# Reading a nanobody interface with a DUF2255 protein

The target is a DUF2255 family protein from Bacteroidota, or possibly one domain of it: MNFPEEFYAHLATHNYTEIKGGTERDNFLEIWVVSVNNRVFARSWNKSARSWFTAFLEKGVGQLKYGEKVINVKGEKLDATAPIQKQINQAYLKRYNQKENIFYSEGITQPEYLDYTIEFFFGQVSQT

The starting binder is a nanobody (VHH): EVQLVESGGGVVQPGGSLRLSCAASGFTYRVLQMYWYRQAAGIERELIASIFSDGTTRYADSVKGRFTISRDNSENTMYLQMNSLRAEDTGLYYCVKLVIDLDDPFSERPKPHWGQGTLVTVSS

The target site includes the stretch from S44 to W52 and a largely helical patch from F103 to Y113. It offers aromatic rings, backbone hydrogen-bond partners and charged side chains to the binder's three loops, CDR1, CDR2 and CDR3. Numbering is sequential along each chain, without an antibody scheme.

All structures and changes in binding here are computed, and none has been checked by experiment. Each variant is built on, and compared with, the best design so far, called the reference.

## CDR3 and the surface around target W45

How does the E108->D variant fare against the starting design? It is predicted to bind better and becomes the reference.

Aspartate at this CDR3 position keeps glutamate's hydrogen bonds to target S44, W52 and the W45 backbone. It adds one to the target N46 backbone and packs more broadly, although binder F106 loses its packing against target L29. The shorter side chain probably seats the same charge more snugly.

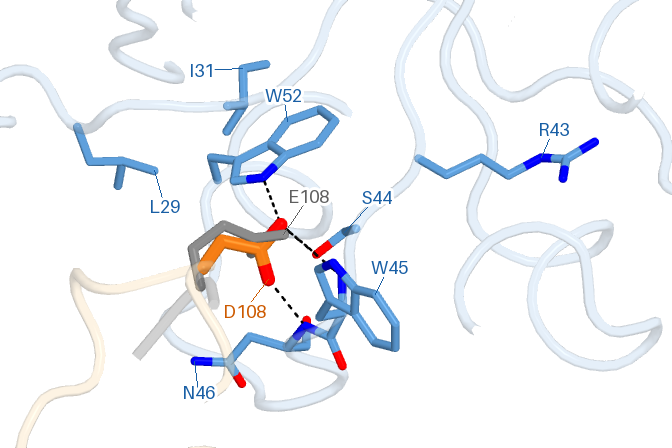
E108->D beside target S44, W45, N46 and W52, with the old side chain gray, the new one orange and target residues blue. Each close-up shows one of several predicted models, with close polar atoms joined by dashes; the description keeps to bonds found in a majority of the models.

True or false: with I100->F/K111->Y, the binder no longer binds as well as the reference? True, it is predicted to bind less well, so the reference stands.

Binder I100 rests against target W45 and N46, whereas F100 here keeps only N46. Binder Y111 merely grazes target Y104, where lysine has no lasting contact. The lost packing may matter, but neither swap is tested alone.

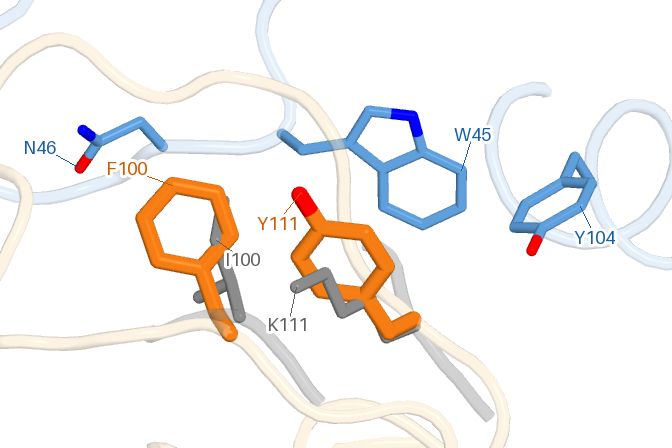
I100->F/K111->Y with target W45, N46 and Y104.

Would I100->F/F106->Y/P112->I likely compromise the binder's hold? Unlikely; the predicted hold tightens, and all three swaps carry forward.

Binder I112 packs against target F103, where proline only brushes target Y104. This time binder F100 retains both target W45 and N46, while position 106 stays marginal. Binder R30 gains a hydrogen bond to the target W45 backbone, and binder E44 loses its salt bridge to target K99. Covering an aromatic ring with isoleucine plausibly helps, though the credit belongs to the set.

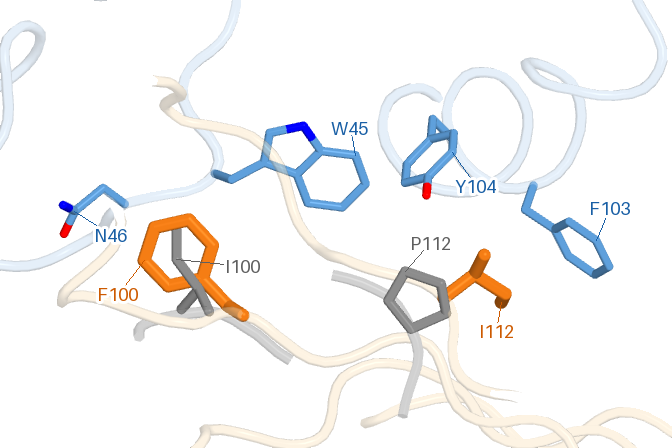
I100->F/P112->I with target W45, N46, F103 and Y104.

How does F100->Y/D108->E compare with the reference? It fares worse in the prediction and is dropped.

Binder Y100 hydrogen-bonds to target N46 but leaves W45. Binder E108 keeps target W52 and reaches I31 and the W45 backbone, yet gives up aspartate's bonds to S44 and the N46 backbone. This fits a preference for the shorter acid, although the tyrosine may contribute.

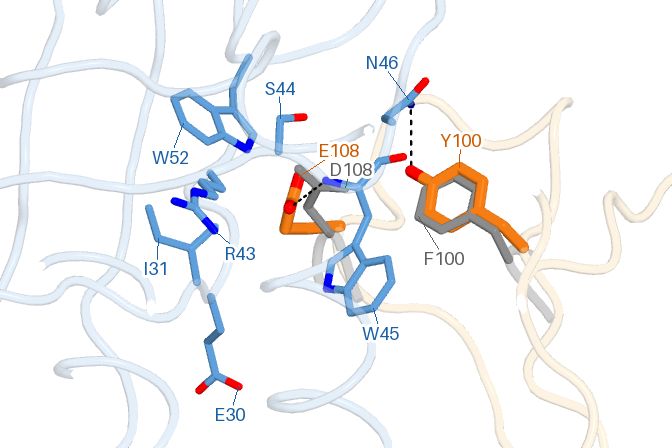
F100->Y/D108->E among target I31, S44, W45, N46 and W52.

True or false: R30->A/S53->T/D108->K weakens binding? True, modelled binding falls, and the reference is unchanged.

Binder K108 trades the hydrogen bonds to target S44, N46 and W52 for a salt bridge with target E30. In CDR1, alanine loses arginine's contacts with target W45 and K47. In CDR2, threonine preserves serine's bond to target E112. The losses at binder positions 108 and 30 are both plausible causes.

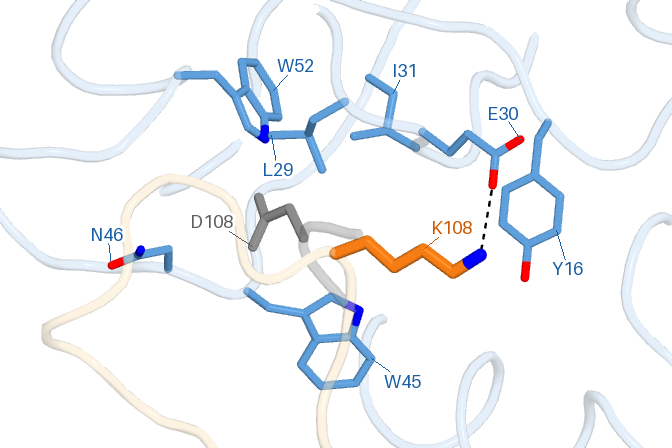
D108->K with target E30, W45, N46 and W52.

Would L32->F/P110->Q be likely to loosen the hold? Yes, the predicted hold is far worse, and neither swap is kept.

In the reference, binder L32 in CDR1 and P110 in CDR3 both lie against target W45, and the proline also meets target Y104. The variant cannot be placed reliably, so its contacts are unknown. A larger ring might crowd the tryptophan, while glutamine might cost the loop rigidity and nonpolar contact.

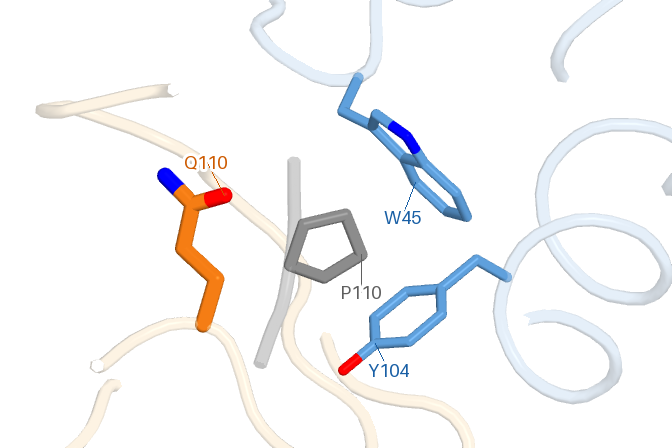
P110->Q, overlaid on the earlier design's pose, with target W45 and Y104.

How does F100->L/D103->S/R109->K fare against the reference? About equally, by prediction, so the reference stays.

Leucine preserves the packing against target W45 and N46, and binder position 103 has no stable partner either way. Binder K109 still lies against target Y16, but exchanges arginine's hydrogen bond there and its Y104 contact for a salt bridge to target E30. Gains and losses may roughly cancel.

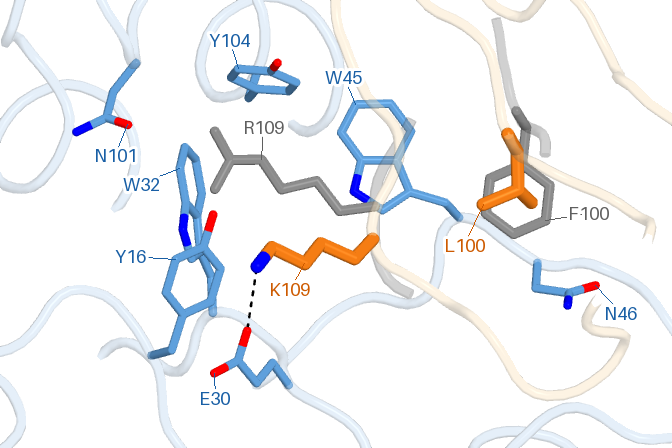
F100->L/R109->K with target Y16, E30, W45, N46 and Y104.

## CDR1, CDR2 and the target's helical patch

True or false: with Y29->F, the binder falls short of the reference? True, it is predicted to bind far less well, and tyrosine stays.

Binder Y29, in CDR1, has no persistent target contact, yet removing its hydroxyl leaves the binder without a dependable placement. The contacts do not explain this. Perhaps the hydroxyl supports the loop's own shape.

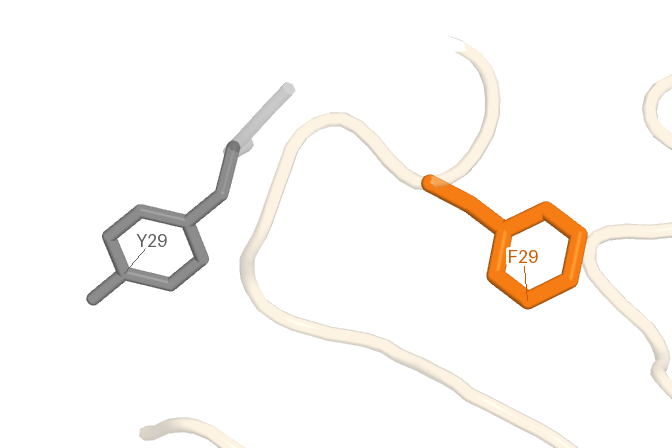
Y29->F, overlaid on the earlier design's pose, with no target residue near enough to draw.

Would Q33->N/V99->I/K111->Y likely compromise the hold? Unlikely; it is expected to tighten, and this variant becomes the reference.

Binder Q33 only skims the helical patch, whereas N33 hydrogen-bonds to the target E106 backbone and packs against Q110. Nearby, binder Y35 and S53 gain hydrogen bonds to target E106 and Q110 respectively, and binder D54 meets target P111. The two CDR3 swaps change no direct contacts. Asparagine is therefore a plausible contributor, though it is not isolated.

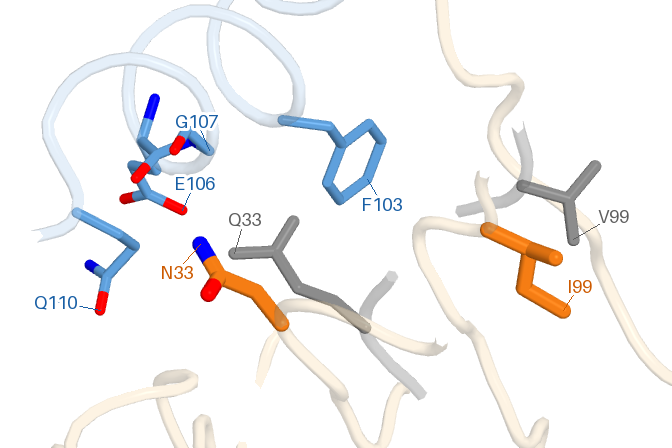
Q33->N/V99->I with target F103, E106, G107 and Q110.

How does the R58->K variant fare? Its predicted binding is far worse, so arginine remains.

Binder R58, in CDR2, forms a salt bridge with target E106. With lysine the binder shifts, and K58 hydrogen-bonds to target N27 instead. Binder R30 also loses target W45, K47 and Y113. Positive charge alone seems insufficient: arginine's reach and broad guanidinium group may help set the orientation.

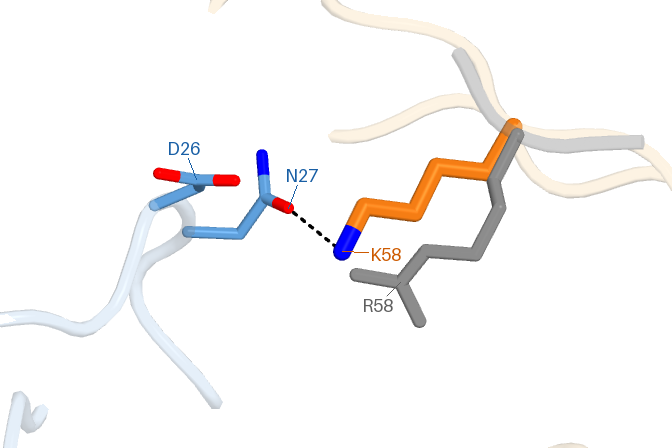
R58->K near target D26 and N27, with the old binder overlaid on the new pose.

True or false: R30->K/S53->N/D54->L binds less well than the reference? True, by a large predicted margin, and the variant is set aside.

Binder K30 remains near the like charge of target K47 but lacks arginine's hydrogen bonds to target W45 and Y113 and its salt bridge to E112. Binder positions 53 and 54 leave target Q110 and P111 for E112, while binder N33 and Y35 lose their bonds to target E106. A whole polar network appears to unravel, with no single swap clearly responsible.

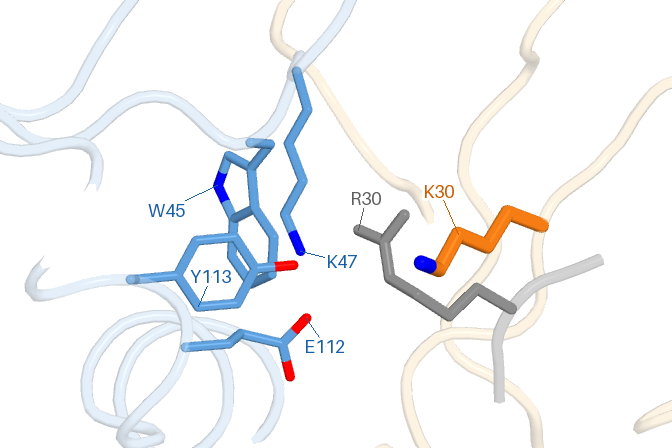
R30->K with target W45, K47, E112 and Y113.

## CDR3 and the rim of the site

Would D103->S/R109->K be likely to weaken the hold? Unlikely; the modelled hold improves, and both swaps join the reference.

Neither new residue contacts the target steadily, and of the old pair only R109 even grazes it. Between them in the loop, binder P105 gains backbone hydrogen bonds to target N46 and S48, and binder Y106 settles against target R50. The benefit may come through loop shape. The earlier tie involving this pair includes F100->L and a different reference, either of which could account for the difference.

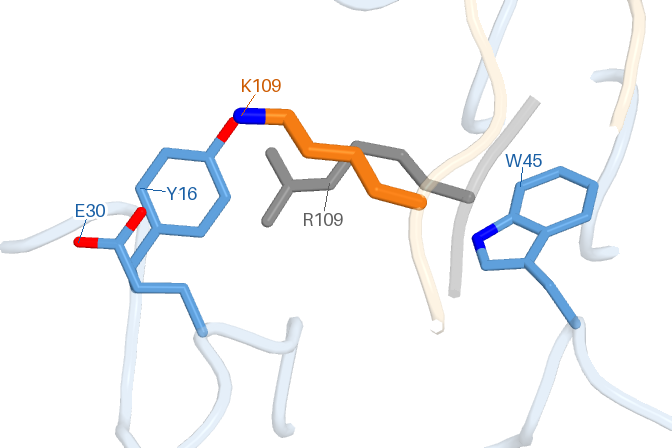
R109->K with target Y16, E30 and W45.

How does R58->H/P105->N/P110->F compare with the reference? It is predicted to fare far worse and is discarded.

In the reference, binder R58 pairs with target E106, binder P105 engages target N46, S48 and R50, and binder P110 rests on target W45 and Y104. No trustworthy arrangement emerges for the variant. Losing the arginine or either rigid proline could be responsible.

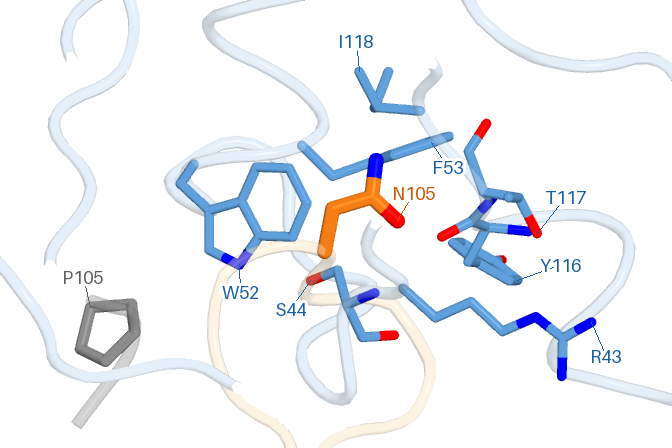
P105->N, overlaid on the earlier design's pose, with target R43, S44, W52 and F53.

True or false: with Y106->H/Y111->R, the binder no longer matches the reference? True, computed binding is weaker, so both tyrosines stay.

Binder Y106 packs against target R25 and R50, whereas histidine only brushes target L29. Binder position 111 makes glancing contact with target Y104 either way. Tyrosine's larger ring may suit the arginines better, but the swaps are not separated.

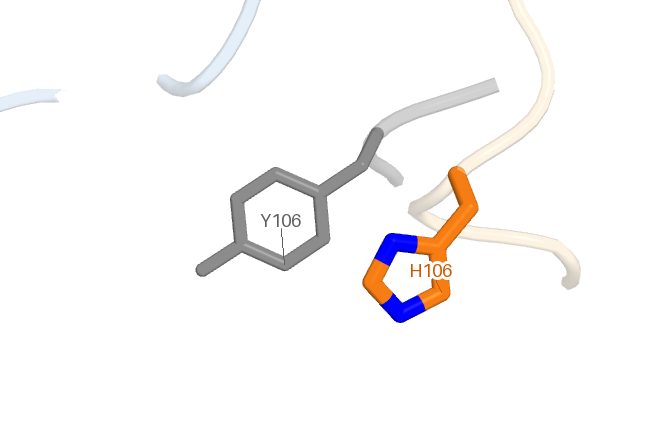
Y106->H, with the old binder overlaid on the new pose and no target residue near enough to draw.

Would V31->I/F100->L/Y111->E likely compromise the hold? Yes, the predicted hold weakens, and the reference is retained.

Direct contacts hardly change: binder position 31 has no stable partner, 100 still meets target W45 and N46, and 111 still skims target Y104. Elsewhere, binder N33, Y35 and F52 lose contacts with target E106, while binder K109 gains a salt bridge to target E30. The cost may be indirect, and its source is unclear.

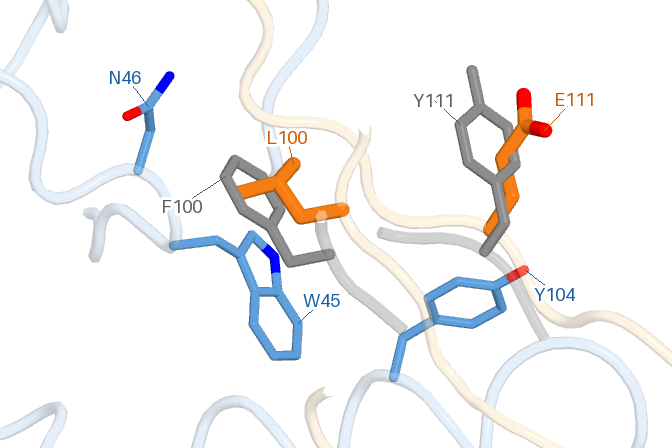
F100->L/Y111->E with target W45, N46 and Y104.

## The whole interface

The best design carries Q33->N/V99->I/I100->F/D103->S/F106->Y/E108->D/R109->K/K111->Y/P112->I. It is predicted to bind far better than the start, with a confidently modelled interface.

Its sequence is: EVQLVESGGGVVQPGGSLRLSCAASGFTYRVLNMYWYRQAAGIERELIASIFSDGTTRYADSVKGRFTISRDNSENTMYLQMNSLRAEDTGLYYCVKLIFDLSDPYSDKPYIHWGQGTLVTVSS

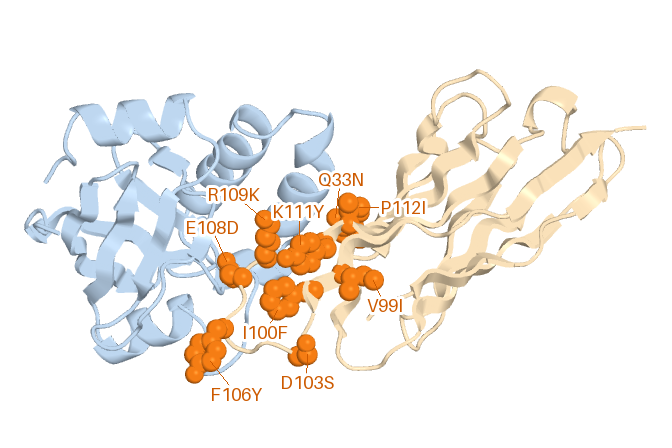
The final complex, with the target pale blue, the binder pale orange and side chains that differ from the start as orange spheres.

Along target S44 to W52, the predictions favor a short acid at binder position 108, a preference supported by a lone swap. Around target W45, F103 and Y104, they favor nonpolar cover from binder L32, L98, F100, P110 and I112, with binder P105 and Y106 meeting target R50 at the rim. These assignments rest on modelled contacts and combined swaps, so they are less certain.

At the helical patch, the predictions favor arginine at binder position 58, small hydrogen-bonding residues at 33, 53 and 54, and arginine at 30 linking the two parts of the site. They disfavor lysine at binder position 58 and phenylalanine at 29, conservative as both look. They also disfavor combinations that lengthen binder D108, replace binder R30 or P110, or disturb the bonds around target E106.